Engineer: The surface our minibinder covers is mostly loops, flanked by strands and short stretches of helix, on a metallophosphoesterase family protein from Chloroflexota.

The target sequence is: MRTSRQTPPKPGPTISSLTSPPAAIPTSLNPQYNFPYKRDSIAMRTLIVSDIHSNIVAFDAVIRDAKARGPVDIIWSLGDIVGYGPHPNECLDTLRGFEHVAIAGNHDLGSIGAIYLGMFNEEAAIACEWNGEQLSPDNRAYLEGLPRVVQQGEFTLAHGSLRDPVWEYLIHEEAARASFALLETPFLLIGHSHLPLIFEEIVSAPDAPPRVHSVGRLNHGSLIHLPDNVRLILNPGSVGQPRDGDPRAAYAILDTDARTYTQFRVQYDVESAQKNIRDAGLPLSLAERLAYGL

The 90-residue starting binder is: MSSRFEPISPADEMFFLLLDLEPAARRGEEFGLERLAELFQRLNPDEYQELMRRLEADGDSRARELIRAIRNNRRSEDEVIEALREFARR

Predicted starting complex, target first:
């Protein structure tokens, strides 16, 4: 049984309530607006991470690898900072030590008791409950305050999808079409599936039936030039629990000056991460899967 | 062009469609049932093994038992869809 149903689910910052920078509505989509930030006025390198899953060994490796490639001005976390792994506070403290934007994923919400754990498989539910028990009061309050959807310039950030930010795995064209229909910015960044992915909106004709979307997996070194006339959905894959058969931690770098999104993989000390899971007494399968990227 | 991108494998597509069934049902939707039935009918032994490995790694014994039962009982497409519909309602 979930530890308590007395904790009401806290609605995240909701509706179109956008805070002043950095959450301003992008002016590139509506020329009548004049916002304080231009999308090309400041060179900025953004480290994009998702599904860190309390794997501090993997998260540290990602940060080191990203810094070796160039400055890291800000981190965007696409949810599931916690869950599965044994070091939620270390991951949260590390992220919170950077300028960052973060949204909630289902494991973040599950770990604080904001959603029903019966929707999780057994091992995920055990790990969510355990992670919740480890959270410091400050880190619990931080997670409780996370929004589920954020607009950040030309980008919208959501964990699963726009149709269902908490639960939907966006891996099929129909799901992508549903989110494109709700998308108000040129680009959507998602996580949740732990797969590096790209979806492209294709407009075939003015009177054609539903738009055709392409789908594909991104590999280490895949470089996407952000188009001016095409909408994209992008997933950087998982830092802490890759699921594409490659055990290396996945992340992306957004370079607003170059207008590029580049997919990366970095090897990390998987054996140490496995030992951390075993030492915490978490289900052994959660350790075993890390070596295979499953 | 999509020539730079590798397609999502049938095992991956099936794995995540299975995970989406219950949430879709809670939204009042039957998203993915026909696609899953189609994929199951043409799944080769290597792809089946890969799907089962992913379900085991995820600790999803309920989905594993469903998929094993469907494969072992030579069900029609309509019977597969109904089994998936019942699975989604739990």
């Amino acid at each position: 049984m979930r530890t308590s149903r007395q904790t009401p689910p806290k609605p995240g910052p909701t509706i179109s309530s956008l805070t002043s920078p950095p959450a301003a509505i992008p002016t590139s989509l509506n020329p009548q607006y004049n916002f304080p930030y231009k999308r090309d006025s400041i060179a900025m390198r953004t480290l994009i991470v998702s599904d860190i899953h309390s794997n501090i060994v993997a998260f540290d490796a990602v940060i080191r690898d990203a810094k070796a490639r160039g400055p890291v001005d800000i981190i965007w976390s696409l949810g599931d900072i916690v869950g599965y792994g044994p070091h939620p506070n270390e991951c949260l403290d590390t992220l919170r030590g950077f300028e960052h934007v973060a949204i909630a994923g289902n494991h973040d919400l599950g770990s604080i008791g904001a959603i029903y754990l019966g929707m999780f498989n057994e091992e995920a539910a055990i790990a969510c409950e355990w992670n919740g028990e480890q959270l410091s009061p400050d880190n619990r309050a931080y997670l409780e305050g996370l929004p589920r959807v954020v607009q950040q310039g030309e980008f919208t950030l959501a964990h699963g999808s726009l149709r269902d930010p908490v639960w939907e795995y966006l891996i099929h064209e129909e799901a992508a079409r549903a989110s494109f229909a709700l998308l108000e910015t040129p680009f959507l960044l998602i996580g949740h599936s732990h797969l590096p992915l790209i979806f492209e909106e294709i407009v075939s004709a003015p009177d054609a039936p539903p738009r055709v979307h392409s789908v594909g997996r991104l590999n280490h070194g895949s470089l996407i030039h952000l188009p001016d006339n095409v909408r994209l959905i992008l997933n950087p894959g998982s830092v802490g629990q890759p699921r594409d058969g490659d055990p290396r931690a996945a992340y992306a770098i957004l370079d607003t000056d170059a207008r590029t999104y580049t997919q990366f993989r970095v090897q990390y000390d998987v054996e140490s991460a496995q030992k951390n899971i075993r030492d915490a007494g978490l289900p052994l399968s959660l350790a075993e899967r890390l070596a295979y990227g499953l | 062009m999509s020539s730079r991108f590798e397609p999502i494998s049938p095992a991956d597509e099936m794995f995540f469609l299975l995970l989406d069934l219950e949430p879709a049902a809670r939204r009042g939707e039957e998203f993915g049932l026909e696609r899953l039935a189609e994929l199951f009918q043409r799944l080769n032994p290597d792809e089946y093994q890969e799907l089962m490995r992913r379900l085991e790694a995820d600790g999803d014994s309920r989905a594993r038992e469903l998929i094993r039962a469907i494969r072992n009982n030579r069900r029609s497409e309509d019977e597969v869809i109904e089994a998936l519909r019942e699975f989604a309602r739990r």

Analyst: Every structure and binding verdict here comes from computation, with no measurement behind it. Mutations are always in the binder, and each design is compared with the reference, the best design so far.

Engineer: Take Glu6Arg with Arg54Met. Glu6, in the opening loop, pairs backbones with target Arg217. Arg54, in helix 3, hydrogen-bonds to the target's Arg243 backbone and touches Leu294. Would this variant lose grip?

Analyst: Yes, its predicted grip loosens. Arg6 keeps the backbone pairing and bonds to target Asn219 and Asp244, but puts positive charge beside Arg217. Met54 has no lasting contact. Repulsion may contribute, though neither mutation is isolated.

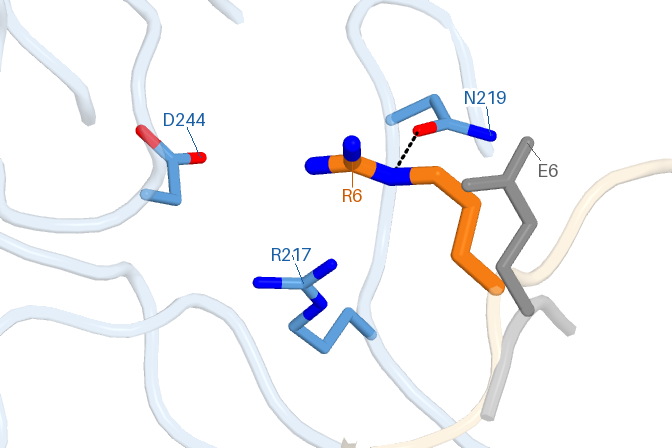
Glu6Arg near target Arg217, Asn219 and Asp244, with the old side chain gray, the new one orange and target residues blue. In every panel, a dashed line is a polar contact in that particular model; the text counts only contacts that most of the models share.

Engineer: Pro23, in helix 1, rests against target Met119 and Trp167. Asp58, in helix 3, hydrogen-bonds to target Asn121 and forms salt bridges with Arg243 and Arg289. What do Pro23Tyr and Asp58Trp do to binding?

Analyst: They weaken predicted binding greatly. Tyr23 keeps target Trp167 and bonds to Asp164, while Trp58 merely leans on Asn121. The binder shifts, and its Asp20 loses a hydrogen bond to the backbone of target Tyr169. The bulky rings may not fit the original pose.

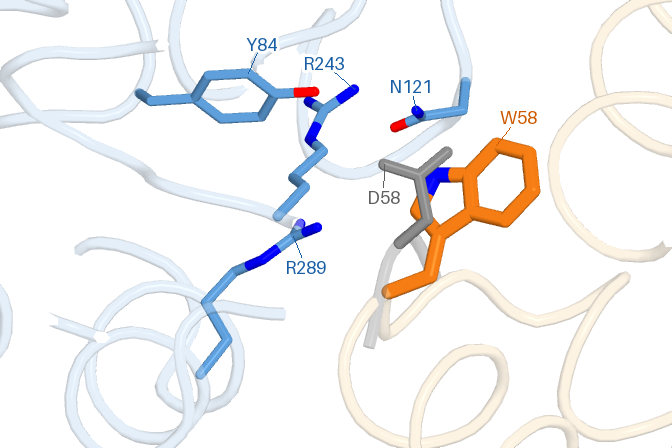
Asp58Trp beside target Tyr84, Asn121, Arg243 and Arg289.

Engineer: That Asp20, in helix 1, also lies against target Tyr169, while loop residue Gly59 grazes target Asn121 and Glu123. Do Asp20Ile and Gly59Ala raise, lower or preserve binding?

Analyst: They lower it sharply in the prediction. Ala59 touches target Glu123, and Ile20 still meets Tyr169 but cannot hydrogen-bond through its side chain. Leaving that target backbone unpaired is the likely cost.

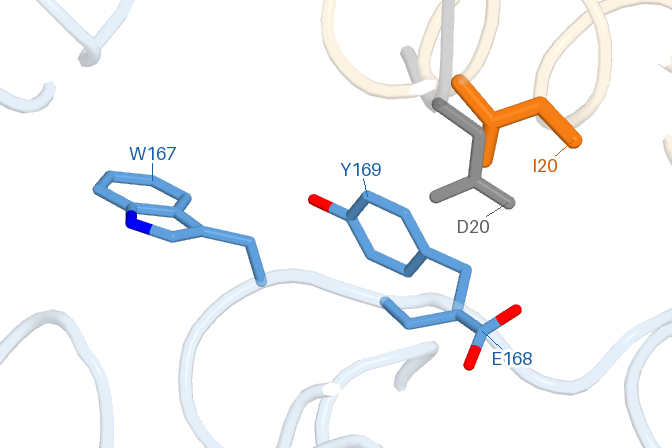
Asp20Ile beside target Trp167, Glu168 and Tyr169.

Engineer: Next come Ile8Val and Asp58Asn. Loop residue Ile8 touches target Ile171, Leu197 and Val215, and Asp58 holds target Asn121 and the two arginines. Would the grip loosen?

Analyst: No, it is predicted to tighten, and this design becomes the reference. Val8 retains only target Ile171. Asn58 gives up both salt bridges but keeps a backbone hydrogen bond with target Asn121 and hydrogen-bonds to Arg289. Binder Arg53 now reaches target Leu294. These contacts don't readily explain the gain.

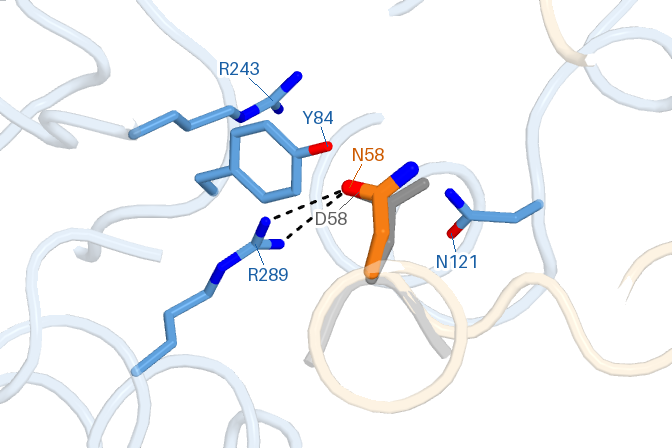
Asp58Asn among target Tyr84, Asn121, Arg243 and Arg289.

Engineer: In helix 1, Asp12 now just brushes target Leu195, and Asp20 bonds to the target's Tyr169 backbone near the negatively charged Glu168. What do Asp12Ser and Asp20Arg do?

Analyst: They weaken predicted binding severely. The binder cannot be placed reliably, so there are no new contacts to read. Arginine might seem to suit target Glu168, but it probably cannot replace aspartate as a hydrogen-bond acceptor.

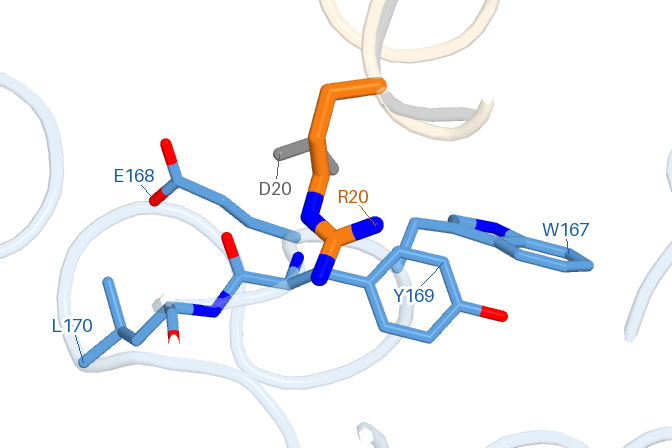
Asp20Arg, laid onto the earlier design's pose, with target Trp167, Glu168, Tyr169 and Leu170.

Engineer: Phe16, in helix 1, nestles among target Tyr169, Ile171, Ser193 and Leu195. Ser61, in helix 4, has no regular partner. Tell me whether Phe16Tyr with Ser61Arg raises, lowers or preserves binding.

Analyst: It raises computed binding, and both mutations join the reference. Tyr16 keeps the ring's contacts and adds a hydrogen bond to the backbone of target Ser193. Arg61 forms salt bridges with target Glu122 and Glu123. Either addition, or both, could account for the gain.

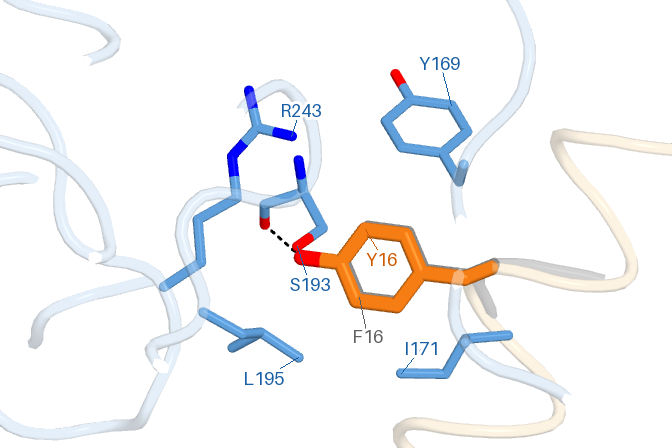
Phe16Tyr among target Tyr169, Ile171, Ser193, Leu195 and Arg243.

Engineer: Asp20 still holds the target's Tyr169 backbone, and Ala57, in helix 3, touches target Leu294. Would a design with Asp20Met and Ala57Ile lose grip?

Analyst: Yes, its modelled grip loosens greatly. Met20 lies against target Glu168 and Tyr169 without the hydrogen bond, and binder Leu17 loses target Ile171 and His172. Ile57 touches target Arg289 and Leu294. Extra packing apparently cannot make up for the missing bond.

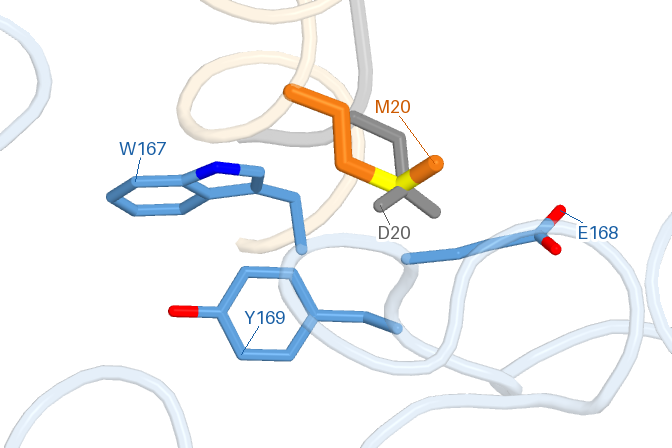
Asp20Met beside target Trp167, Glu168 and Tyr169.

Engineer: Now pair Ala57Ile with Glu22Arg. Ala57 has its Leu294 contact, and Glu22, in helix 1, skims target Met119. What happens to binding?

Analyst: Nothing notable; predicted binding holds steady and the reference stays. Arg22 bonds to the target's Gly118 backbone and rests on Met119. Ile57 again meets target Arg289 and Leu294, while binder Asn58 and Arg53 stop packing there, so gains may offset losses. This points to Asp20Met as the previous design's problem.

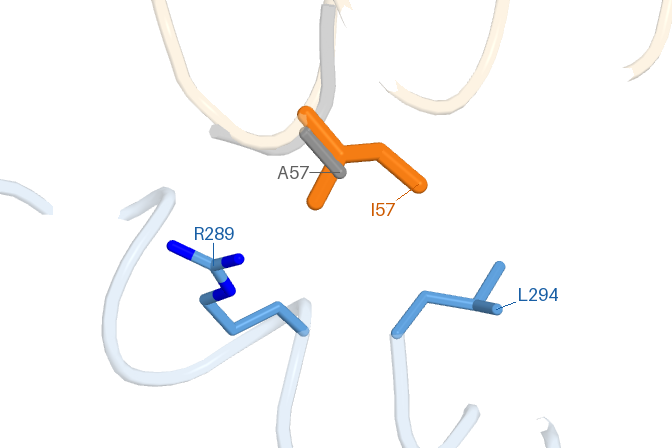
Ala57Ile beside target Arg289 and Leu294.

Engineer: Consider Asp20Met with Gly28Val, replacing the partner of target Tyr169 and a loop glycine with no stable contact. Is binding raised, lowered or preserved?

Analyst: Lowered drastically, by prediction, and no dependable pose emerges. Losing the aspartate's bond is again a plausible cause, and valine may also strain a loop that suits glycine.

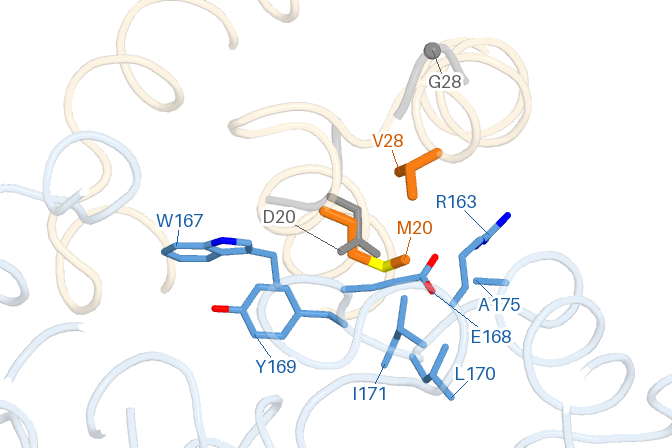
Asp20Met and Gly28Val, laid onto the earlier design's pose, with target residues including Arg163, Trp167, Glu168 and Tyr169.

Engineer: In the binder's loops, Val8 touches target Ile171 and Glu29 forms a salt bridge with target Arg163. Would Val8Glu with Glu29Gln cost grip?

Analyst: Yes, the expected grip is far looser. Glu8 only grazes target Arg217, and Gln29 hardly reaches Arg163 and Glu174. The binder moves, and its Phe5 leaves target Ile198, Leu218 and Ile224. A charge on a nonpolar patch may be responsible, as may the lost salt bridge.

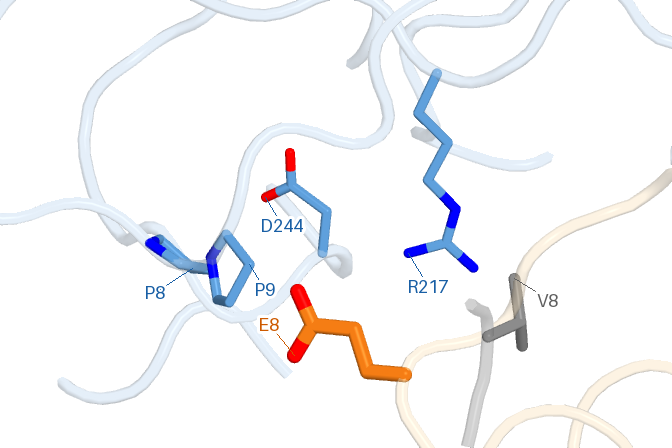
Val8Glu, with the old binder laid onto the new pose, near target Pro8, Pro9, Arg217 and Asp244.

Engineer: Asn73 in helix 4 and Arg89 in helix 5 have no consistent target partners. What do Asn73Glu and Arg89Ala do to binding?

Analyst: Computed binding stays about level, so the reference is unchanged. Neither new residue engages the target, which is presumably why the charge changes matter little.

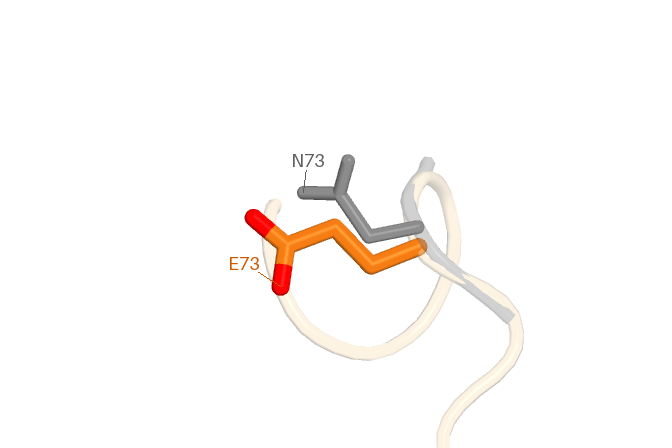
Asn73Glu, with no target residue close enough to draw.

Engineer: Arg53 and Ala57, in helix 3, both lean on target Leu294. Do Arg53Trp and Ala57Glu raise, lower or preserve binding?

Analyst: They lower predicted binding. Trp53 covers target Tyr292 and Leu294, but Glu57 loses Leu294 and sits near target Glu288. Repulsion between the acids may outweigh the added packing, though the tryptophan could share the blame.

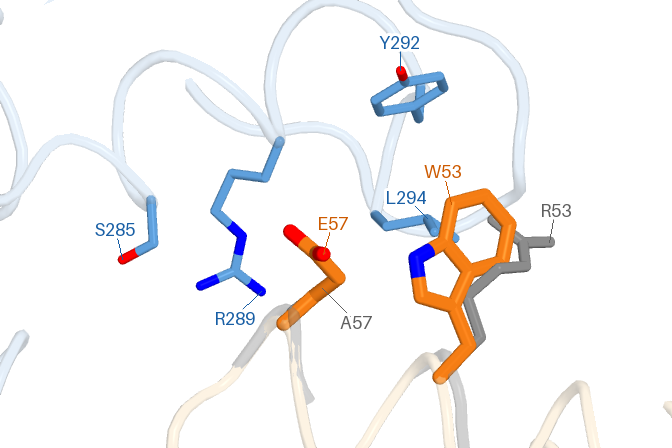
Ala57Glu and Arg53Trp near target Ser285, Arg289, Tyr292 and Leu294.

Engineer: Glu6 pairs backbones with target Arg217. Tyr16 sits among target Tyr169, Ile171 and Leu195 and bonds to Ser193. Would Glu6Met with Tyr16Arg loosen the grip?

Analyst: Yes, the predicted loss is large, leaving no trustworthy pose. Methionine could still pair through its backbone, so suspicion falls on trading the aromatic ring for a flexible, charged side chain in a largely nonpolar site.

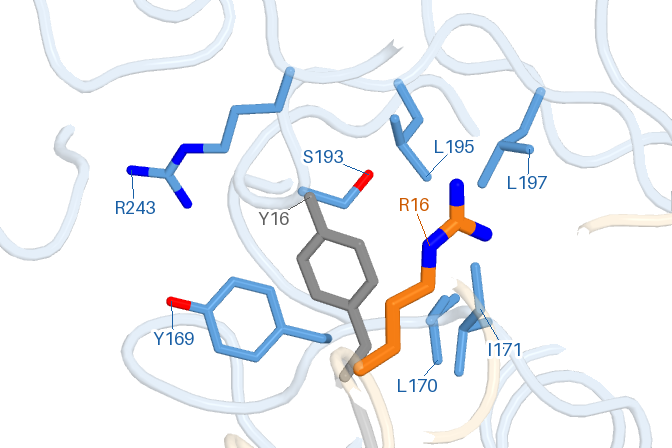
Tyr16Arg, laid onto the earlier design's pose, with target residues including Tyr169, Ile171, Ser193 and Leu195.

Engineer: Met1, at the binder's tip, touches target Ile202, and Arg54 bonds to the target's Arg243 backbone. What do Met1Leu and Arg54Ser do?

Analyst: Little; modelled binding holds, and the reference stands. Leu1 meets target Glu200 and Leu232, while Ser54 has no lasting partner. Arg54's bond looks dispensable unless Leu1 compensates, which suggests Glu6Arg caused the first design's decline.

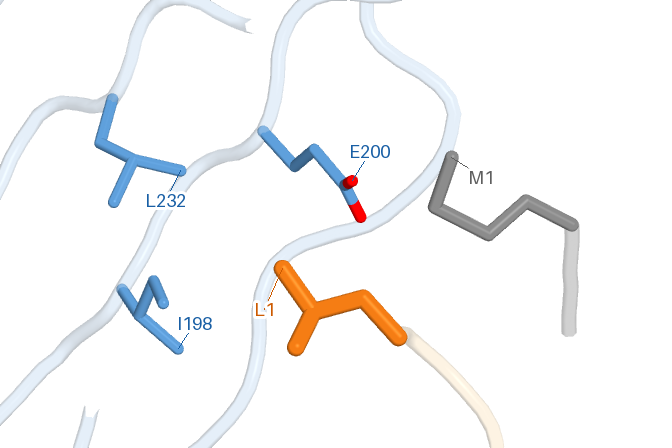
Met1Leu, with the old binder laid onto the new pose, near target Ile198, Glu200 and Leu232.

Engineer: Which design is best overall?

Analyst: The one carrying Ile8Val, Phe16Tyr, Asp58Asn and Ser61Arg. It is predicted to bind far better than the start, with a confidently modelled interface.

Its sequence is: MSSRFEPVSPADEMFYLLLDLEPAARRGEEFGLERLAELFQRLNPDEYQELMRRLEANGDRRARELIRAIRNNRRSEDEVIEALREFARR

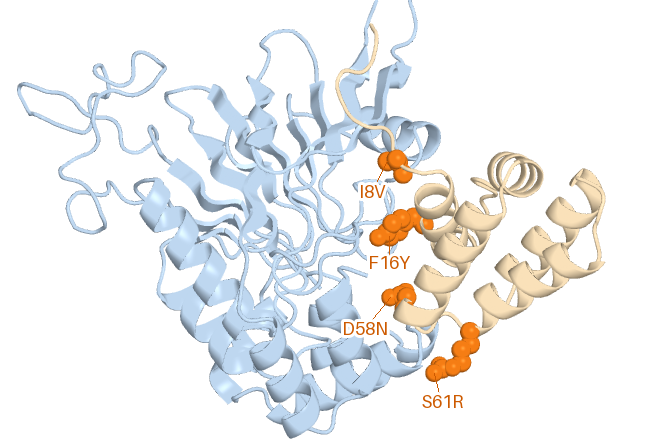
The whole final complex, with the target pale blue, the binder pale orange and side chains that differ from the start as orange spheres.

Engineer: What does this target want from a binder?

Analyst: The predictions favor a helix 1 that combines packing with hydrogen bonds to the target's backbone. That means an aromatic ring at binder position 16, where tyrosine also bonds to target Ser193, and aspartate at 20 for target Tyr169. Every design replacing either with a different kind of side chain fares far worse, though always alongside another mutation.

Around that core, they favor nonpolar residues at binder positions 5 and 8, facing target Ile198, Leu218 and Ile171. The best design also sets a compact, polar Asn58 between target Asn121 and Arg289, and matches charges, with its Arg61 at target Glu122 and Glu123 and its Glu29 at target Arg163.

Binder positions 1, 22, 54, 73 and 89 appear more forgiving. With the caution that mutations come in pairs, the predictions argue against arginine at 6 or 16, glutamate at 8 or 57, and large rings at 23 and 58 together.